# Substitutions in a minibinder against an NAD(P)-binding domain-containing protein

The target is an NAD(P)-binding domain-containing protein from Nocardiaceae.

Target sequence: MSRIVLFGAGGRAGRRILAQARARGHDVLAVMRHPHAHPDIDGVTGDVTDVADVRRLTAGADAVINAGASMDVPPDQFFSASTHALIGGLQTRRLLVIGIGTTLEPTPGIRLVDTPDFPDEAKPFTVGHALELELLQQSPSELDWVVITPPPVVIAEHAETGPLLVSAGPELLHSSDPAFTYTDLAVATVDEIDNPTHHRTQIAVVRN

Starting binder sequence: SAYDEAQRVFEEFTRKKDAAESYDEAAGLSIELKILIQALMKLMNPGDAAKAQYQLRLLQYKFIFKAMHY

A model of the two together, with the target as the first chain:
Amino acid sequence: MSRIVLFGAGGRAGRRILAQARARGHDVLAVMRHPHAHPDIDGVTGDVTDVADVRRLTAGADAVINAGASMDVPPDQFFSASTHALIGGLQTRRLLVIGIGTTLEPTPGIRLVDTPDFPDEAKPFTVGHALELELLQQSPSELDWVVITPPPVVIAEHAETGPLLVSAGPELLHSSDPAFTYTDLAVATVDEIDNPTHHRTQIAVVRN
Amino acid sequence: SAYDEAQRVFEEFTRKKDAAESYDEAAGLSIELKILIQALMKLMNPGDAAKAQYQLRLLQYKFIFKAMHY
């Protein structure tokens, strides 16, 4: 049983993480920018880009999960602001962040985001998440962060889940299973609260 | 060839991506694309399979970006 603060609880990933953590018996404070847009979630208003909100909301937490994203501001601004606010404001050591596969390396030393022909229309979100990872890598050693990185597929919304393969570091993993669901992502995320086996790294997660 | 057929599949699914109207449609198309391309890759030489894998990866990210707007 842990006290968890979840930013972005109203989003696709956040909803499944909330459900998974509560099903395991955790006490979750669901934080949303606009809780009235998600009346089915009993939670509170908070802005993960605001250091004062992060400090206030994470007091007494055992772990914090950031599943936040915004379509209202440029992604590189959002992920920079939220990461600085988390680094500066967190009142606990354990931070889990939902990443994006463009920081993984299909070839050692080369991130997908840095390859030739990478699509220009995808760059703002991929640059934002790449900056997020860089900021976490440079953060004080006291911050025990993990970036949970899904495979390069559109994550399915149905509740199906299966056995997962998890690997620390930048390697882009292969999977014969064509599917990956938000429930898979939630399982991998809450597993790192229940049994923290990775520290200060990104991890790649695929269906095994 | 299986490589030429994969190029036709990439063109078709680019059009389907542009026409998609929901998250679930984009997700289903992305899964279907992966199934089709991986099946064709089994019939390719290793060099062509590597090129098709790279193309698949890029188009899958375009699907992800499209889906984020739903």

All structures and effects of substitutions described here come from computational prediction, not measurement.

Round 1. Leu58Gly removes a side chain in the binder's third helix that grazes target Asp117, Phe118 and Pro119. The substitution weakens predicted binding relative to the starting design. No reliable bound arrangement emerges, but glycine may both destabilize the helix and give up light packing.

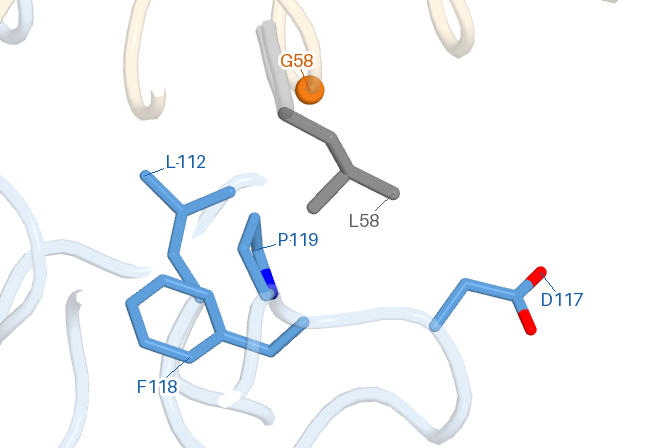
Leu58Gly, with the old side chain gray, the new residue orange, and target Leu112, Asp117, Phe118 and Pro119 blue. Throughout, dashed lines are the polar contacts of just the one model drawn; a bond that most other predictions lack is treated as absent in the text.

Round 2. Ala27Tyr and Ser30Tyr enlarge two second-helix residues that rest on target Val154. The variant shows a large loss in predicted affinity. Its placement is uncertain; two aromatic rings probably crowd this close contact, though their effects cannot be separated.

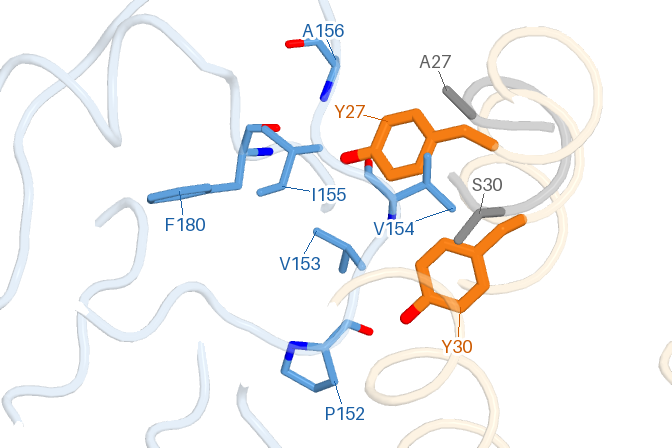
Ala27Tyr and Ser30Tyr, overlaid on the earlier pose near target Val153, Val154 and Ile155.

Round 3. Asp24Lys reverses a second-helix charge near target Glu157, while Tyr70Glu replaces the binder's terminal residue, whose backbone hydrogen-bonds to target Arg12. The pair is predicted to be strongly affinity-reducing. Both new charges look complementary to the target, and with no dependable complex to inspect, the loss remains unexplained.

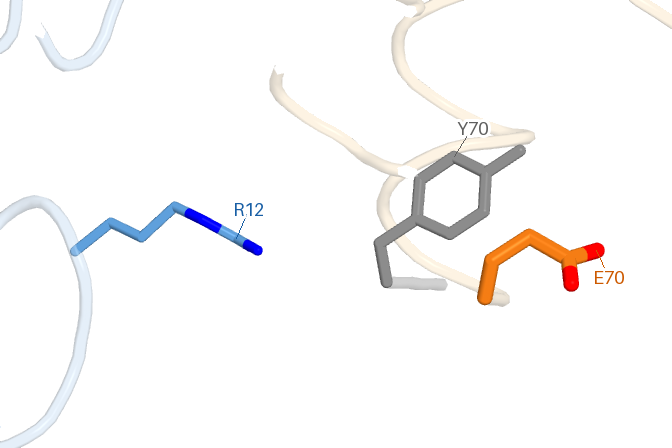
Tyr70Glu, overlaid on the earlier pose beside target Arg12.

Round 4. The binder is altered by Ala27Phe alone, replacing the methyl group that meets target Val154. Its modelled grip is greatly loosened. The variant cannot be placed with confidence, and the likely reason is that position 27 has no room for a ring.

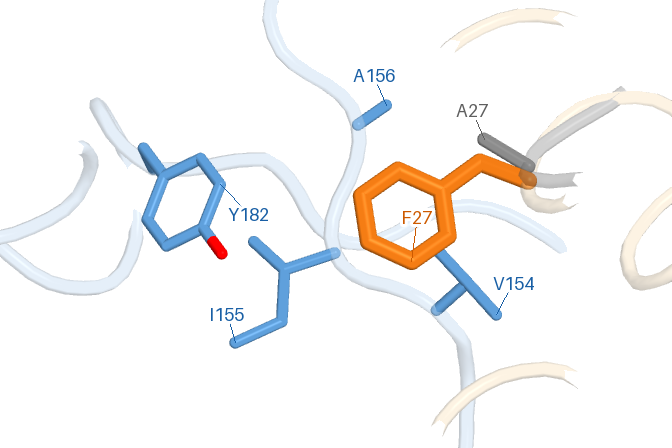
Ala27Phe, superimposed on the earlier pose near target Val154, Ala156 and Tyr182.

Round 5. Tyr54Phe removes the hydroxyl from a third-helix residue that hydrogen-bonds to the backbone of target Pro116. Introduced into the running best, it sharply loosens predicted binding. No trustworthy structure results, but since the ring is retained, the lost hydrogen bond is the probable cause.

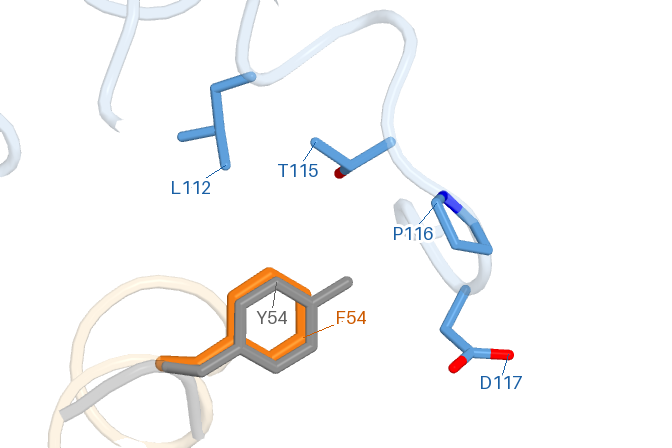
Tyr54Phe, overlaid on the earlier pose near target Thr115, Pro116 and Asp117.

Round 6. Leu58Tyr puts an aromatic ring where leucine brushes the target loop from Asp117 to Pro119. This greatly weakens predicted binding and leaves the binding mode unresolved. Together with the glycine result, it suggests that a medium-sized side chain suits this position.

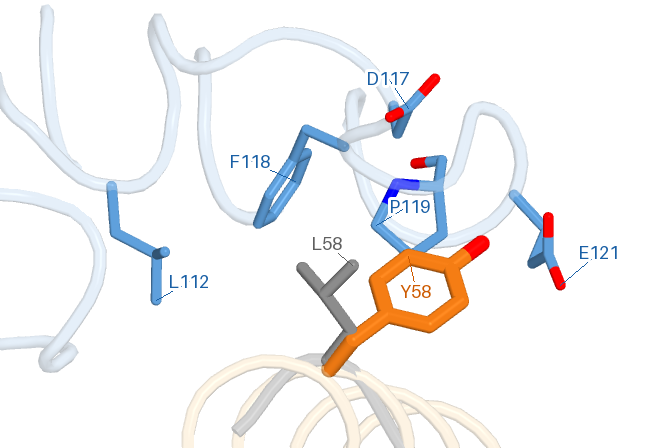
Leu58Tyr, superimposed on the earlier pose near target Asp117, Phe118, Pro119 and Glu121.

Round 7. Ala27Val adds branching against target Val154, and Tyr61Asn replaces a third-helix ring lying on target Thr102, Leu112 and Pro152. The result is a large loss in computed affinity, with no well-defined complex. Crowding at 27, a small polar group in the largely nonpolar surroundings of 61, or both could be responsible.

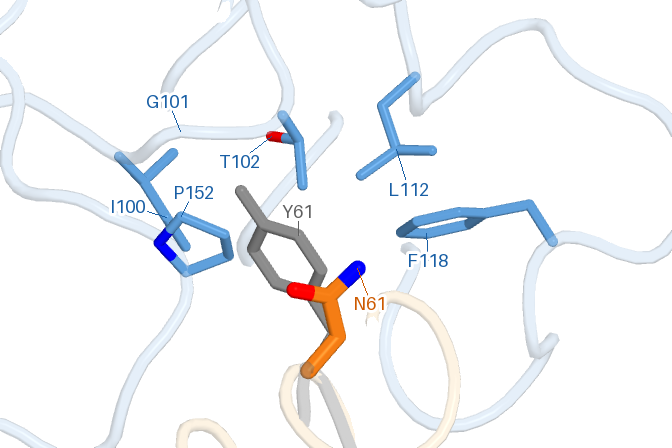
Tyr61Asn, overlaid on the earlier pose among target Thr102, Leu112, Phe118 and Pro152.

Round 8. Tyr23Met replaces a second-helix residue that packs against target Arg12, Val154, Glu157 and Tyr182 and hydrogen-bonds to Tyr182 and the Ile155 backbone. The substitution is predicted to reduce affinity severely. Its new contacts are uncertain, but flexible methionine presumably cannot replace either the flat ring or its hydroxyl.

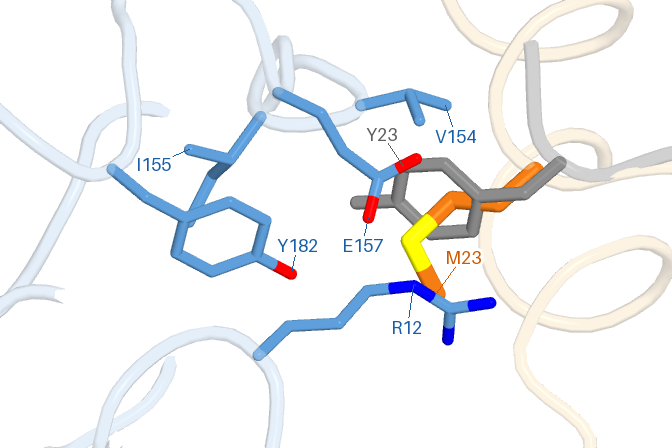
Tyr23Met, overlaid on the earlier pose among target Arg12, Ile155, Glu157 and Tyr182.

Round 9. Tyr23Lys offers a positive charge in place of the same tyrosine, between target Arg12 and Glu157. The binder's predicted grip becomes much looser, and no convincing pose is found. Any attraction to target Glu157 apparently fails to repay the lost packing and hydrogen bonds, and Arg12 may repel the lysine.

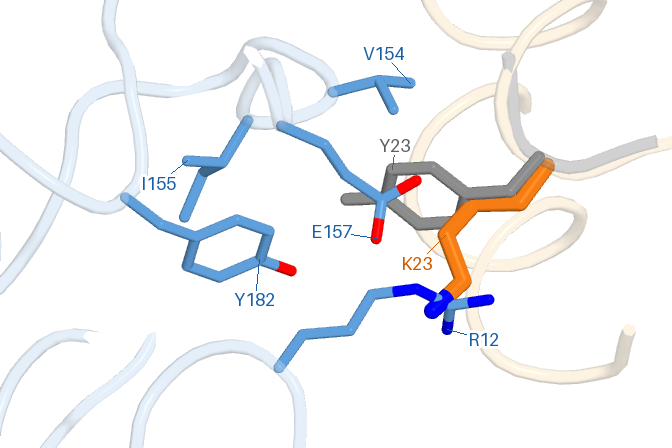
Tyr23Lys, superimposed on the earlier pose near target Arg12, Val154 and Glu157.

Round 10. Ala27Leu enlarges the residue facing target Val154, while Tyr54Phe again removes the hydroxyl beside target Pro116. Built into the running best, they greatly loosen predicted binding, leaving no reliable complex. Tyr54Phe has a large effect by itself, so this round says little about leucine at 27.

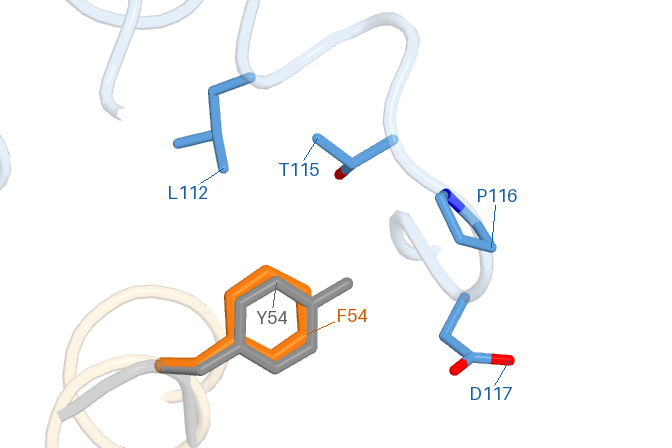
Tyr54Phe, superimposed on the earlier pose near target Leu112, Thr115 and Pro116.

Round 11. Gln60Val and His69Val change the third helix, where the glutamine skims target Pro152 and Val153 and the histidine has no consistent partner. The pair weakens predicted binding drastically, and the binder's position becomes uncertain. The sparse original contacts do not explain this, although valine's low helix propensity may contribute.

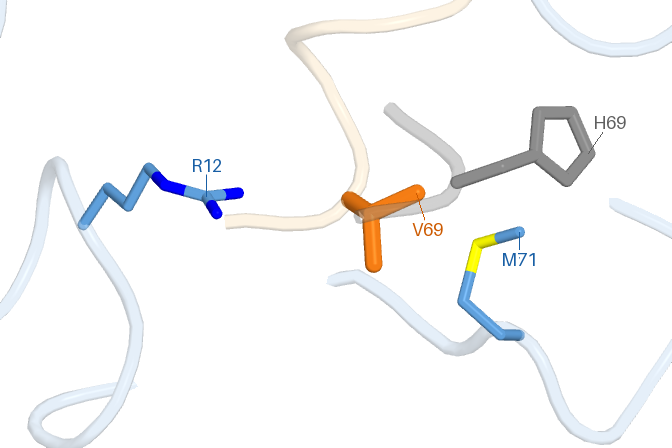
His69Val, overlaid on the earlier pose near target Arg12 and Met71.

Round 12. Phe65Ala trims a third-helix ring that presses on Glu121 and Ala122 in a target helix. The variant shows a large gain in predicted affinity and replaces the starting design as the running best. Alanine still touches both residues, which suggests that the ring is excess bulk that hinders the helices from seating together.

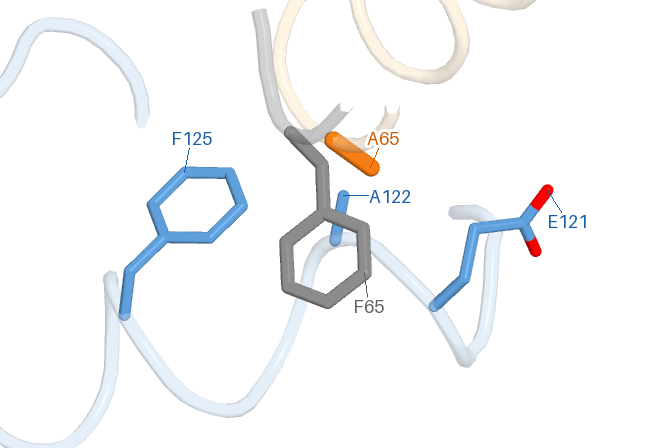
Phe65Ala beside target Glu121, Ala122 and Phe125.

Round 13. Lys62Arg changes a third-helix residue resting on target Pro119. It is predicted to be roughly affinity-neutral and is not kept. Arginine retains that contact and adds packing and a salt bridge with target Glu121. The cost of desolvating and ordering the charged groups may offset the benefit.

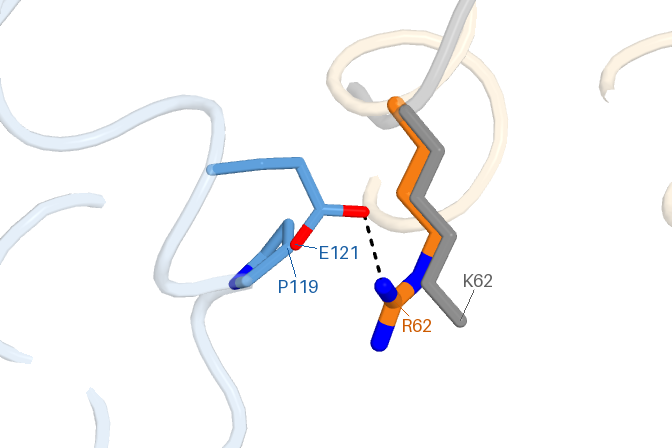
Lys62Arg beside target Pro119 and Glu121.

Round 14. The binder is altered by Tyr54Ala, at a tyrosine that now hydrogen-bonds to target Asp117 as well as the Pro116 backbone. Its modelled grip is greatly loosened. Alanine makes no lasting contact with the target, probably because it is too short to reach the loop.

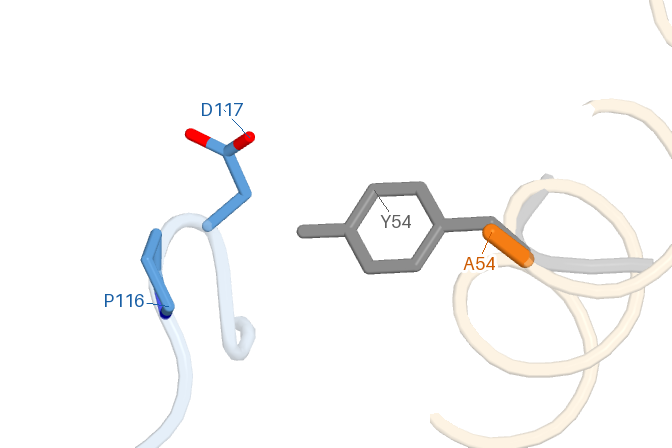
Tyr54Ala near target Pro116 and Asp117.

Round 15. Tyr54Arg exchanges the same partner of target Pro116 and Asp117 for a long, charged hydrogen-bond donor. Placed in the running best, it loosens predicted binding. Arginine finds no stable contact despite the nearby aspartate, so the loop seems to favor a donor held in place by a rigid ring.

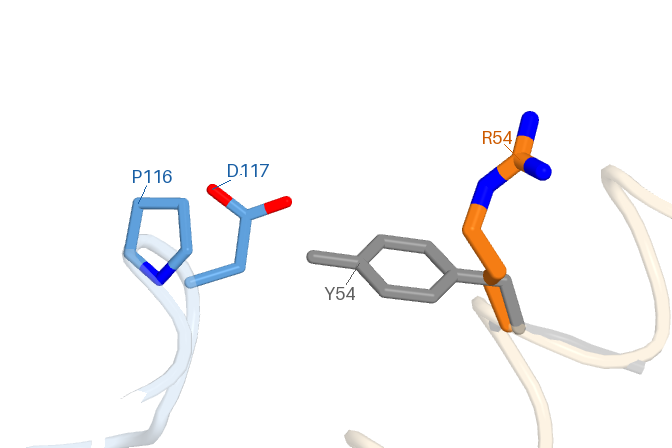
Tyr54Arg near target Pro116 and Asp117.

Round 16. Tyr61Ile replaces the ring that now lies against target Thr102, Leu112, Phe118, Pro119 and Pro152. It greatly strengthens predicted binding and joins Phe65Ala in the running best. Isoleucine keeps the contacts with target Thr102, Phe118 and Pro119, while binder Arg57 gains packing against target Leu112 and Leu172. A compact nonpolar side chain probably fits this patch better and lets the helix settle.

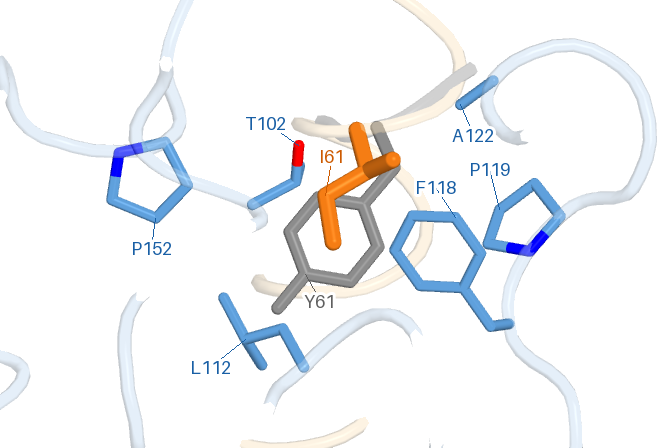
Tyr61Ile among target Thr102, Leu112, Phe118, Pro119 and Pro152.

Round 17. Leu36Arg changes a second-helix residue with no regular target contact, and Arg57Ile replaces the third-helix arginine lying on target Leu112 and Leu172. The variant gains predicted affinity, and both substitutions are carried forward. Ile57 touches target Leu112, while Arg36 remains without a steady partner. Binder Gln38 gains a hydrogen bond to the target Ser175 backbone, and Gln53 now packs against and hydrogen-bonds to target His174, though Tyr54 loses its bond to target Asp117. Isoleucine may suit the nonpolar surface better, but neither substitution can be credited alone.

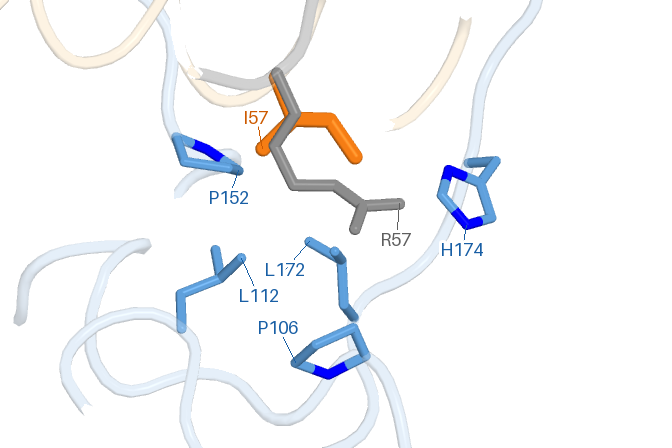
Arg57Ile near target Leu112, Leu172 and His174.

Round 18. Ile61Val shortens the side chain touching target Thr102, Phe118 and Pro119. It is predicted to be about affinity-neutral, so isoleucine stays. Valine keeps the same partners, and binder Leu58 picks up contact with target Phe118. Either branched hydrophobic residue appears adequate here.

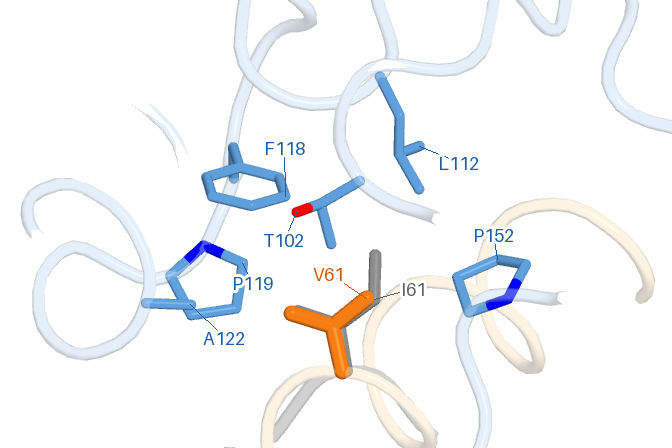
Ile61Val among target Thr102, Phe118 and Pro119.

The best design overall comes from round 17 and carries Leu36Arg, Arg57Ile, Tyr61Ile and Phe65Ala. Its interface is confidently modelled, and its predicted binding is far better than that of the starting design.

Final binder sequence: SAYDEAQRVFEEFTRKKDAAESYDEAAGLSIELKIRIQALMKLMNPGDAAKAQYQLILLQIKFIAKAMHY

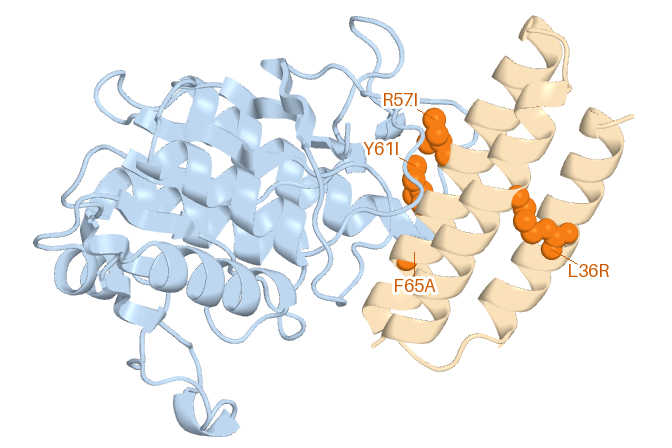
The final complex, with the target pale blue, the binder pale orange and the side chains that differ from the start as orange spheres.

Against this target, the predictions favor tyrosines at binder positions 23 and 54. Tyr23 combines broad packing with hydrogen bonds to target Ile155 and Tyr182. Tyr54 bonds to the target loop from Thr115 to Asp117, with Thr115 as its partner in the final design.

Elsewhere they favor modest nonpolar side chains on the binder: alanine at 27 against target Val154, leucine at 58, isoleucine or valine at 61 against target Phe118 and Pro119, and alanine at 65 against target Glu121. Isoleucine at 57 is supported only in combination with arginine at 36. Binder Lys34, Ile64 and Met68 also pack against the target, although no round tests them.

The predictions argue against aromatic rings at 27, 58, 61 and 65, glycine at 58, and replacing either Tyr23 or Tyr54. They give little reason to add charges simply because an opposite charge lies nearby, since close fit and well-placed hydrogen bonds appear to matter more.